# Reading a minibinder interface, one variant at a time

The target is an HD/PDEase domain-containing protein from Planctomycetota.

Target sequence: MEYDRLRKEIAFAAARLLACRQCSTYPQARWTAARAITRSHLPPEALPTDLEIRMALDQQVAADSRLHAADQTRPDQRWQYFLSLLLPLEKVVQDRDSHPEGDVLYHSLQVFELARERCPWDEDLLLAALLHDVGKGIDPRDHVNTGLAVLRGRVSERVLWLIENHGLAQRVLDGTAGARARRRLGTADDAESLDLLAACDREGRLPGRKVCSPEDALRFLQDLESENSD

Starting binder sequence: MSRDERDEEELRRLRRVVLESRPEDFPEAAQEYHEAGQAHIDRLQAAGDDRRADDIVNGVAAIIKIQANIFAAEQ

Co-folded model of the target and the binder:
């Protein structure tokens, strides 16, 4: 299509406006960029979609990271993957009534620290505590299944099982689950870990509680994995 | 199942294909996911569901970026 090159140019310019915070929405950035590039009327097919602008933004962030990455020593690829899932959670909007502590990243770090206080040796439980909400950064409507999808193959089946069942475990803890659900979870092999995760998830909602950084949490887990490998 | 539910289920399937792709298959898998995501976004925006459309934009881009970064690091 004749407009493909122009559409990409507008998307890149719109992404720069968003990155530097001169614009705050995709429509504003698209229109501002289009007017900066041409005075001519543009048909709809010459304008980038929101997805095209977002992907251009992600490309610019990646390029900037390479310019800043003079340090060639990188953390293990697995831990970088987990960090890439965690960092977007800082911007995830949540219901203020149910999450007075703030953003999802802060919540995840509180849950991690509470779990670590009780079971500092249990890598899988700590991973589940840290990562249980990562799907909210990708698809908040279906965050548990989304989290399972991005973690499959990267964590143990035990971690996946804990994350999959933590919501039902909270309902058991709150007394709102039915008798069949209580019996099923209560007789599961890992029931005690699941109950602990659910308790930490409920308690990890306090405003102002100090937490470690996501990098420190992942460093602890990386060190714990190395110790357990022996 | 409603049309929206079918579209959402198809996007979940394509997301899994991207996440499980080999490096040589990733470009095609990512393109199919992008195209299906864009079609769903267009329908949501036409229906006035801009919030869900923004969620889909963020999710499709995140998955493609995450998987692309994994393959780049493996080189």
């Amino acid at each position: 299509m004749e407009y493909d090159r122009l559409r990409k140019e507008i998307a890149f310019a719109a992404a720069r406006l968003l990155a530097c915070r001169q614009c705050s929405t995709y429509p504003q950035a698209r229109w501002t960029a289009a007017r900066a590039i041409t005075r001519s009327h543009l048909p709809p097919e010459a304008l980038p979609t929101d997805l095209e602008i977002r992907m251009a933004l992600d490309q610019q962030v990646a390029a900037d990271s390479r310019l800043h990455a003079a340090d060639q020593t990188r953390p293990d690829q697995r831990w970088q993957y987990f960090l890439s899932l965690l960092l977007p959670l800082e911007k995830v909007v949540q219901d203020r009534d149910s999450h007075p502590e703030g953003d999802v990243l802060y919540h995840s770090l509180q849950v991690f620290e509470l779990a670590r206080e009780r079971c500092p040796w249990d890598e899988d439980l700590l991973l589940a505590a840290l990562l249980h909400d990562v799907g909210k950064g990708i698809d908040p409507r279906d965050h548990v299944n989304t989290g399972l999808a991005v973690l499959r193959g990267r964590v143990s089946e035990r971690v996946l099982w804990l994350i999959e069942n933590h919501g039902l475990a909270q309902r058991v803890l709150d007394g709102t689950a039915g008798a069949r659900a209580r019996r099923r979870l209560g007789t599961a092999d890992d029931a005690e870990s699941l109950d602990l995760l659910a308790a930490c998830d409920r308690e990890g909602r306090l405003p102002g509680r100090k937490v470690c950084s996501p990098e420190d949490a992942l460093r602890f887990l990386q060190d714990l994995e190395s110790e357990n490998s022996d | 199942m409603s049309r929206d539910e079918r579209d959402e289920e198809e996007l979940r399937r394509l997301r899994r294909v991207v996440l499980e792709s080999r490096p040589e298959d990733f470009p095609e898998a990512a393109q199919e996911y992008h195209e299906a995501g864009q079609a769903h976004i267009d329908r949501l925006q036409a229906a006035g569901d801009d919030r869900r459309a923004d969620d889909i934009v963020n999710g499709v881009a995140a998955i493609i970026k995450i998987q692309a970064n994994i393959f780049a690091a493996e080189q």

All structures and binding effects described here are computed predictions, and none was measured in an experiment.

## 1. R15L

Arg15, on the binder's first helix, lies against the target's Thr146 and hydrogen-bonds to it. What happens if it becomes leucine?

Binding is expected to stay about the same, so the starting design remains the incumbent, the best design so far. Leucine only grazes the target's Ile138, Thr146 and Ala149, but a little nonpolar contact may offset the lost hydrogen bond.

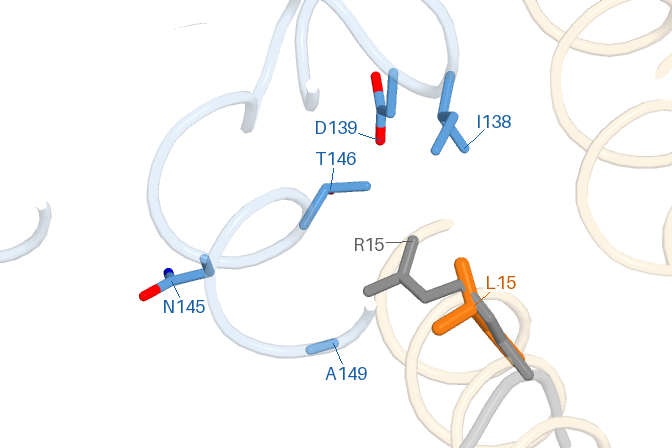
R15L is shown with the old side chain in gray, the new one in orange, and target residues including Ile138, Thr146 and Ala149 in blue. Throughout, dashed lines are the polar contacts of just the one model drawn; the text follows the consensus of the predictions, so the two can differ.

## 2. I41G

On the binder's second helix, Ile41 rests against the target's Leu51. What would you predict for glycine, which has no side chain?

This substitution is expected to hurt badly, and it is dropped. The binder can no longer be placed reliably on the target. Glycine probably removes a hydrophobic contact, and its flexibility may also loosen the helix.

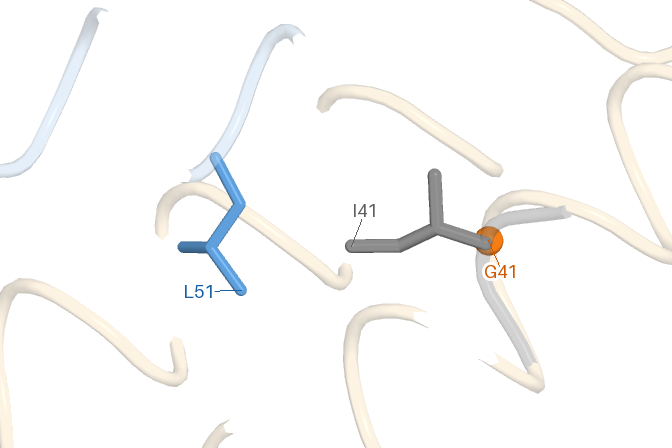
I41G is shown beside target Leu51, with the variant laid onto the earlier design's pose.

## 3. R12K and I66S

The binder's Arg12 just brushes target Asp142, while Ile66, on the binder's third helix, leans on target Tyr81. How do lysine at 12 and serine at 66 compare?

Together they are expected to hurt, and the incumbent stays. No dependable binding arrangement emerges. Putting a small polar group against an aromatic ring seems more disruptive than exchanging positive residues, but the effects cannot be separated.

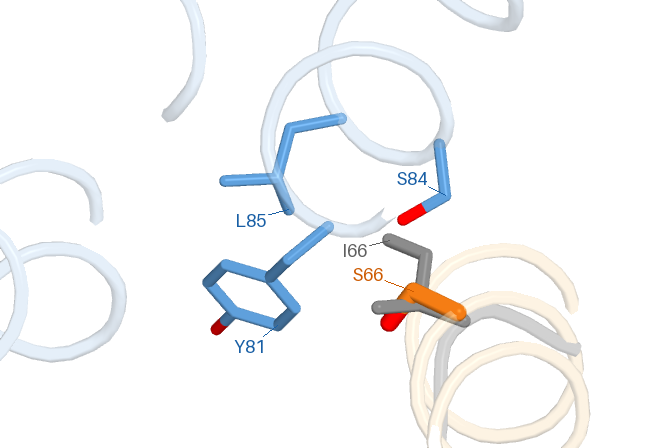
I66S is shown with target Tyr81, Ser84 and Leu85.

## 4. I66D and E74A

Suppose binder Ile66, the partner of target Tyr81, becomes aspartate, while binder Glu74, which skims target Gln77, becomes alanine. Which way does the prediction move?

The pair is expected to hurt severely and is set aside. The binder's placement is uncertain, so its contacts cannot be read. A carboxylate is costly to remove from water, which makes Asp66 a plausible cause, although E74A may contribute.

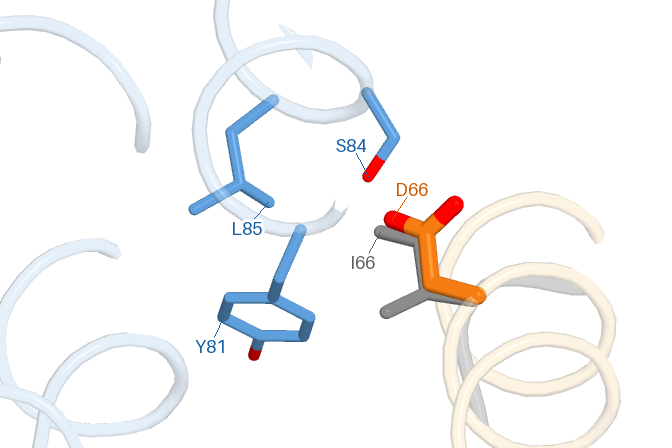
I66D appears with target Tyr81, Ser84 and Leu85, with the variant superimposed on the earlier design's pose.

## 5. I41A

Return to binder Ile41 and its contact with target Leu51. What does alanine, small and comfortable in a helix, do here?

It is expected to hurt greatly, so isoleucine stays. As with glycine, the complex cannot be modelled with confidence. Since alanine favors helices, flexibility alone is a poor explanation for both results. The position more likely needs enough hydrophobic bulk to reach the target's Leu51.

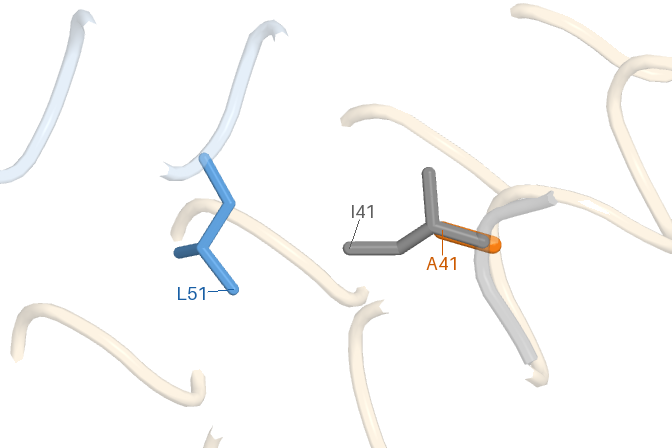
I41A is drawn near target Leu51, with the variant placed in the earlier design's pose.

## 6. I63L

Ile63, on the binder's third helix, sits against target Ile138. Leucine has the same atoms, branched differently. What follows from exchanging them?

The substitution is expected to help a great deal, and this variant becomes the incumbent. Leu63 still meets target Ile138, which binder Arg15 now contacts too, and the binder's Asp4 and Glu8 gain salt bridges to target Arg141. Moving the branch away from the backbone may let the first and third helices settle together more snugly on the target.

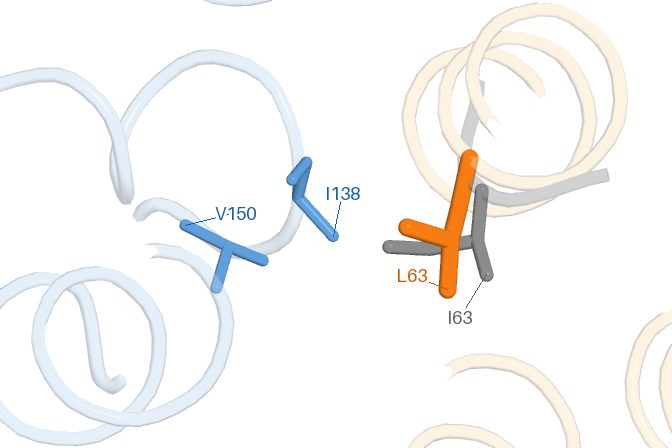
I63L is shown with target Ile138 and Val150.

## 7. I41E

What if binder Ile41, still lying against target Leu51, is replaced by the longer, negatively charged glutamate?

Expect it to hurt substantially; the incumbent is unchanged. Glu41 finds no lasting partner, and the binder shifts. Its Asp4 and Glu8 lose their salt bridges to target Arg141, and its Leu19 leaves target Ala149. A charged group probably suits the leucine surface poorly, and the target's nearby Asp50 may repel it.

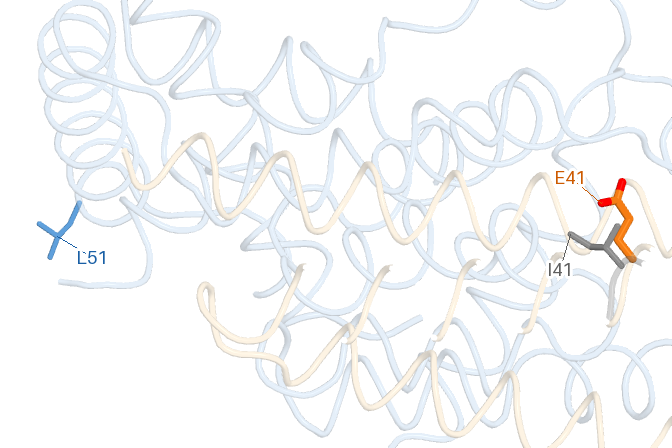
I41E is shown alongside target Leu51.

## 8. Q45R and I70A

Binder Gln45, on the second helix, hydrogen-bonds to target Asp50, and binder Ile70, on the third, contacts target Tyr81. What is the net effect of arginine at 45 and alanine at 70?

The combination is expected to help, and both substitutions join I63L in the incumbent. Arg45 forms a salt bridge with target Asp50 and lies against both it and Pro27, while Ala70 still reaches target Tyr81. Binder Gln38 and Ile41 gain contact with target Leu51 and Asp50, respectively, though binder Lys65 leaves target Asp58. The new charge pair is an attractive explanation, but neither substitution is tested alone.

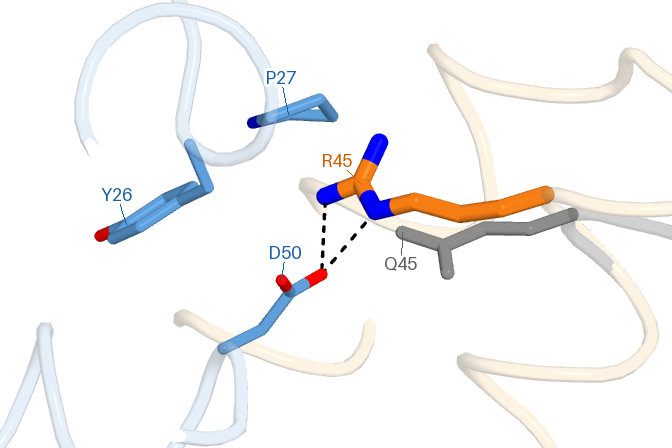
Q45R is shown with target Tyr26, Pro27 and Asp50.

## 9. Q38M and R52K

Gln38, on the binder's second helix, nestles against target Thr49 and Leu51, hydrogen-bonding to the former and to the latter's backbone. Arg52, on its third, forms a salt bridge with target Asp139 and touches the like-charged target Arg141. How do methionine and lysine fare in their places?

They are expected to hurt, and neither is kept. Met38 preserves the packing without the hydrogen bonds, and Lys52 loses the salt bridge while staying beside target Arg141. Other contacts rearrange, including a new salt bridge from binder Asp55 to that arginine. The lost polar interactions at either position could account for the decline.

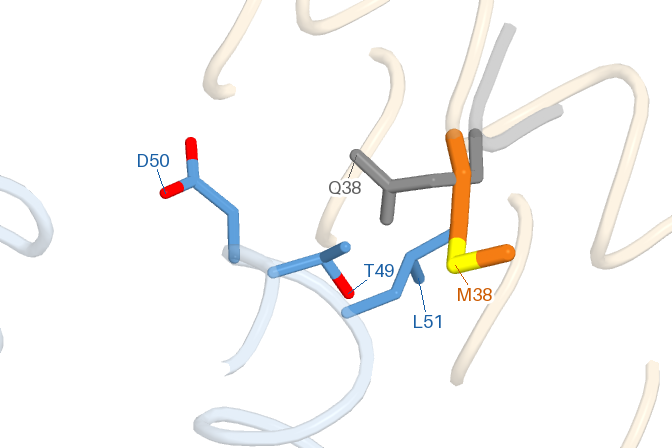
Q38M is drawn with target Thr49, Asp50 and Leu51.

## 10. D55Q

Asp55, on the binder's third helix, rests on Pro140 in a target loop. Does trading it for neutral glutamine matter?

Little difference in binding is expected, and the incumbent keeps aspartate. Gln55 rests on the same proline, which suggests that this contact does not depend on charge.

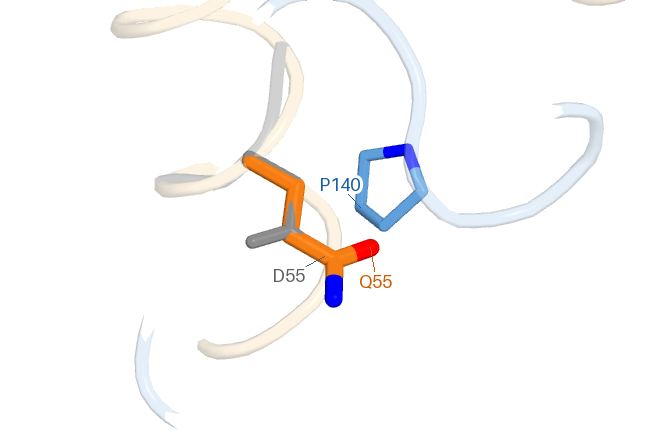
D55Q is shown next to target Pro140.

## 11. I41R

In the incumbent, Ile41 touches both Asp50 and Leu51 of the target. What would a long, positive arginine do beside an acid and a leucine?

It is expected to hurt heavily and is not adopted. Arg41 holds no persistent contact, even with the acid. The binder moves, separating its Glu8, Leu19 and His34 from target Arg141, Ala149 and Leu51, respectively. Small residues and both charges have now fared poorly here, pointing to a need for a sizeable nonpolar side chain.

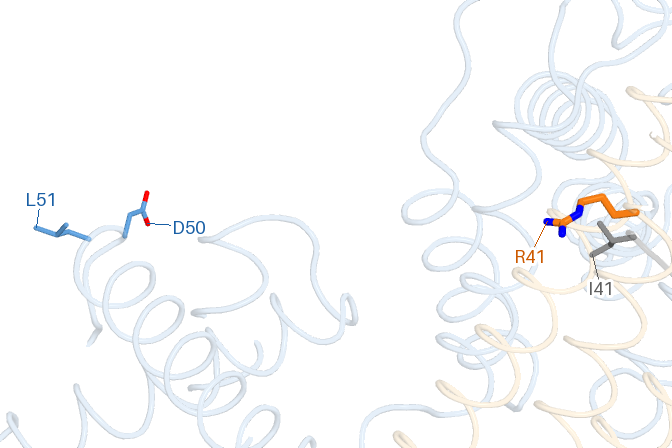
I41R is shown with target Asp50 and Leu51.

## 12. R15F

Binder Arg15 now lies across target Ile138 and Thr146, with a hydrogen bond to that threonine and a salt bridge to target Asp139. How does phenylalanine compare?

The ring is expected to hurt considerably, so arginine remains. Phe15 contacts target Ile138, Thr146, Ala149 and Val150, but the polar interactions vanish and binder Leu63 loses its contact with target Ile138. The rigid ring may crowd that spot. Leucine's earlier neutrality is compatible with this, since it is smaller and was tried before the binder had Leu63 or this salt bridge.

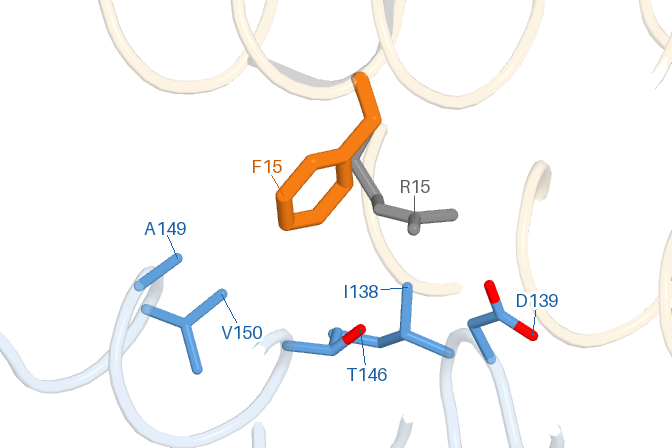
R15F appears among target Ile138, Asp139, Thr146, Ala149 and Val150.

## 13. R16H and N58S

Arg16, on the binder's first helix, has no regular target partner, while Asn58, on its third, hydrogen-bonds to target Arg54. What do histidine at 16 and serine at 58 bring?

They are expected neither to help nor to hurt appreciably, and the incumbent stands. Ser58 keeps the hydrogen bond, His16 lightly brushes target Ala149 and Arg152, and binder Ala73 slips off target Gln77. Serine's hydroxyl seems able to do the job of the amide.

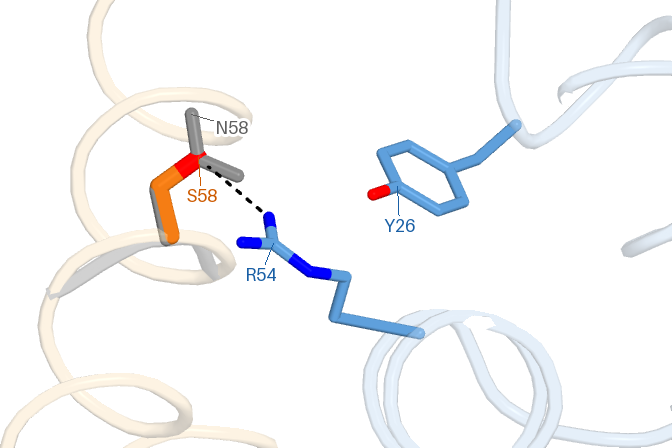
N58S is shown with target Tyr26 and Arg54.

## 14. R15Y

Tyrosine combines a ring with a hydrogen-bonding hydroxyl. What happens when it replaces binder Arg15, which engages target Ile138, Asp139 and Thr146?

This substitution is expected to hurt sharply and is discarded. The binder adopts a different pose, in which Tyr15 has no sustained contact with the target. Taken with phenylalanine, this suggests that an aromatic ring fits poorly here and that a hydroxyl cannot make up for it.

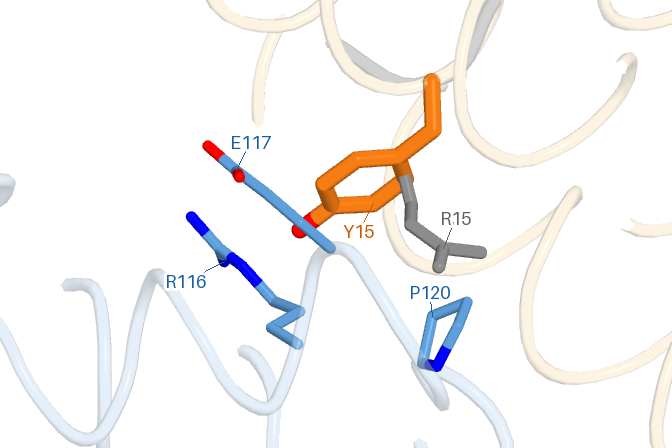
R15Y is shown with target Arg116, Glu117 and Pro120, with the old binder laid onto the new pose.

## 15. N58R and I66V

Binder Asn58 hydrogen-bonds to target Arg54, and binder Ile66 now fits against target Tyr81, Ser84 and Leu85. What comes of lengthening the first to arginine and shortening the second to valine?

The pairing is expected to hurt, leaving the incumbent in place. Arg58 gives up target Arg54 to lie against target Lys91 and Val92, hydrogen-bonding to that lysine's backbone. Val66 retains the same neighbors. The new partners at 58 may be a poor exchange, or valine may fill its site less fully.

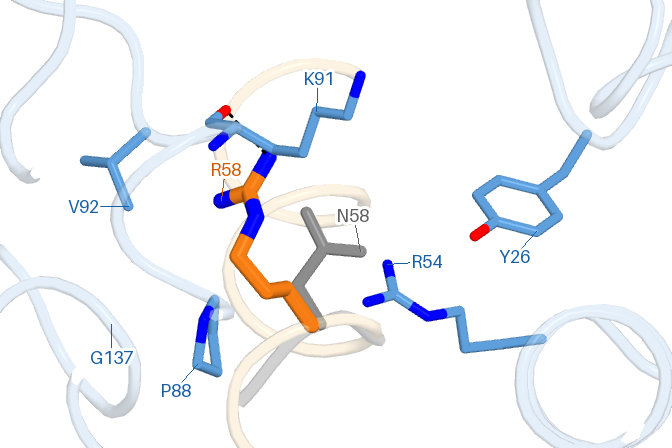
N58R is drawn with target residues including Arg54, Lys91 and Val92.

## 16. R16E and G59V

Binder Arg16 makes no consistent target contact, and Gly59, on the binder's third helix, only skims target Gly137 and Ile138. What do you expect from glutamate at 16 and valine at 59?

These substitutions are expected to hurt a lot, and neither is carried forward. Val59 presses on target Asp139, and Glu16 grazes target Arg152. Binder Ile66 gains contact with target Ile138, but binder Arg15 and Asp55 lose their packing against target Thr146 and Pro140. Valine may wedge the surfaces apart, though the charge reversal at 16 cannot be ruled out.

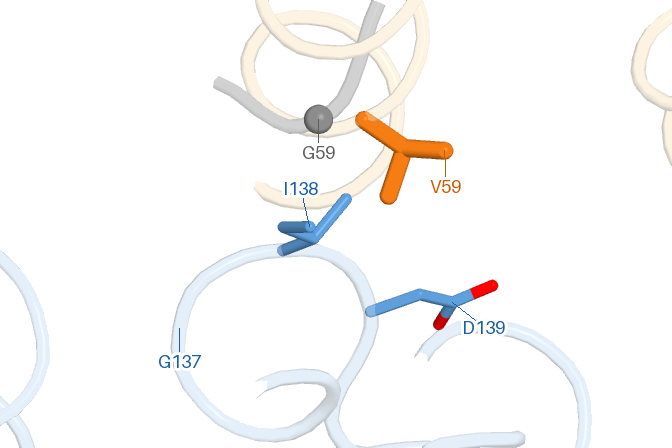
G59V is shown with target Gly137, Ile138 and Asp139.

## 17. A62N

Ala62, on the binder's third helix, is in only faint contact with target Pro88 and Gly137. How does a larger, polar asparagine do in that space?

It is expected to help, and the incumbent takes it on. Asn62 sits against target Pro88 and hydrogen-bonds to the target's Arg54 and the backbone of its Gly137. An amide can both donate and accept hydrogen bonds, so it probably satisfies polar groups that alanine leaves unattended.

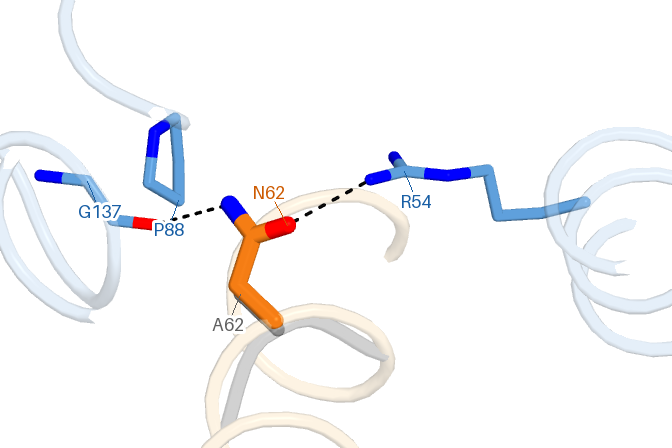
A62N is shown among target Arg54, Pro88 and Gly137.

## 18. A61L and A72L

On the binder's third helix, Ala61 touches target Arg54, while Ala72 has no stable target contact. What if both become leucine?

The double substitution is expected to hurt, so both alanines stay. Leu61 spreads over target Leu51, Arg54 and Met55, binder Val57 gains contact with target Leu51, and Leu72 remains unengaged. The added contacts do not explain the result, and neither substitution can be singled out.

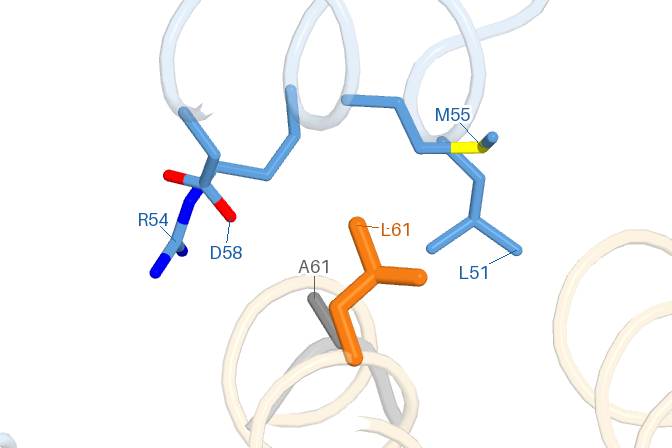
A61L is shown with target Leu51, Arg54, Met55 and Asp58.

## The resulting design

The best design overall carries I63L, Q45R, I70A and A62N. Together they are expected to help greatly relative to the start, and the interface is modelled with confidence.

Final binder sequence: MSRDERDEEELRRLRRVVLESRPEDFPEAAQEYHEAGQAHIDRLRAAGDDRRADDIVNGVANLIKIQANAFAAEQ

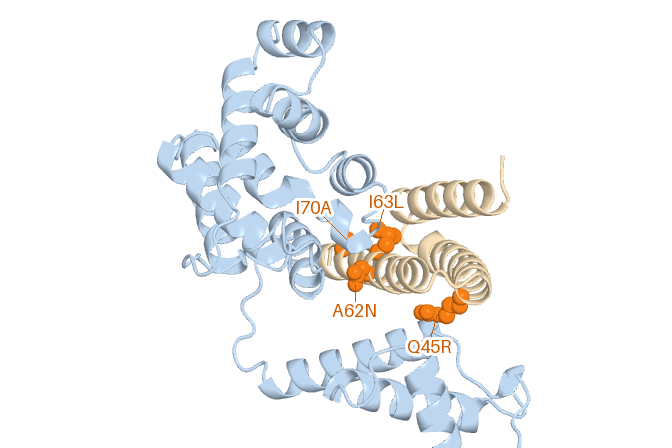
The whole final complex shows the target in pale blue and the binder in pale orange, with the side chains changed by Q45R, A62N, I63L and I70A as orange spheres.

## What does this target want from a binder?

The predictions favor well-fitted hydrophobic side chains at binder positions 41 and 63: isoleucine against the target's Leu51, and leucine against its Ile138. Isoleucine at 66, facing target Tyr81, Ser84 and Leu85, also appears preferred, although it was only changed alongside other positions.

Around these, the predictions favor polar groups with matching partners. The clearest case is binder Asn62, which links target Arg54 to the backbone of target Gly137. Paired substitutions give weaker support to binder Arg45 and Arg52, opposite target Asp50 and Asp139, and to binder Gln38 beside target Thr49. The binder tolerates glutamine at 55, and histidine at 16 together with serine at 58.

The predictions argue against tiny or charged residues at binder position 41 and aromatic rings in place of its Arg15. Less directly, they disfavor polar residues at 66 and extra bulk at 59 or 61. A side chain that touches more of this target does not necessarily improve predicted binding, so check what it displaces as well as what it gains.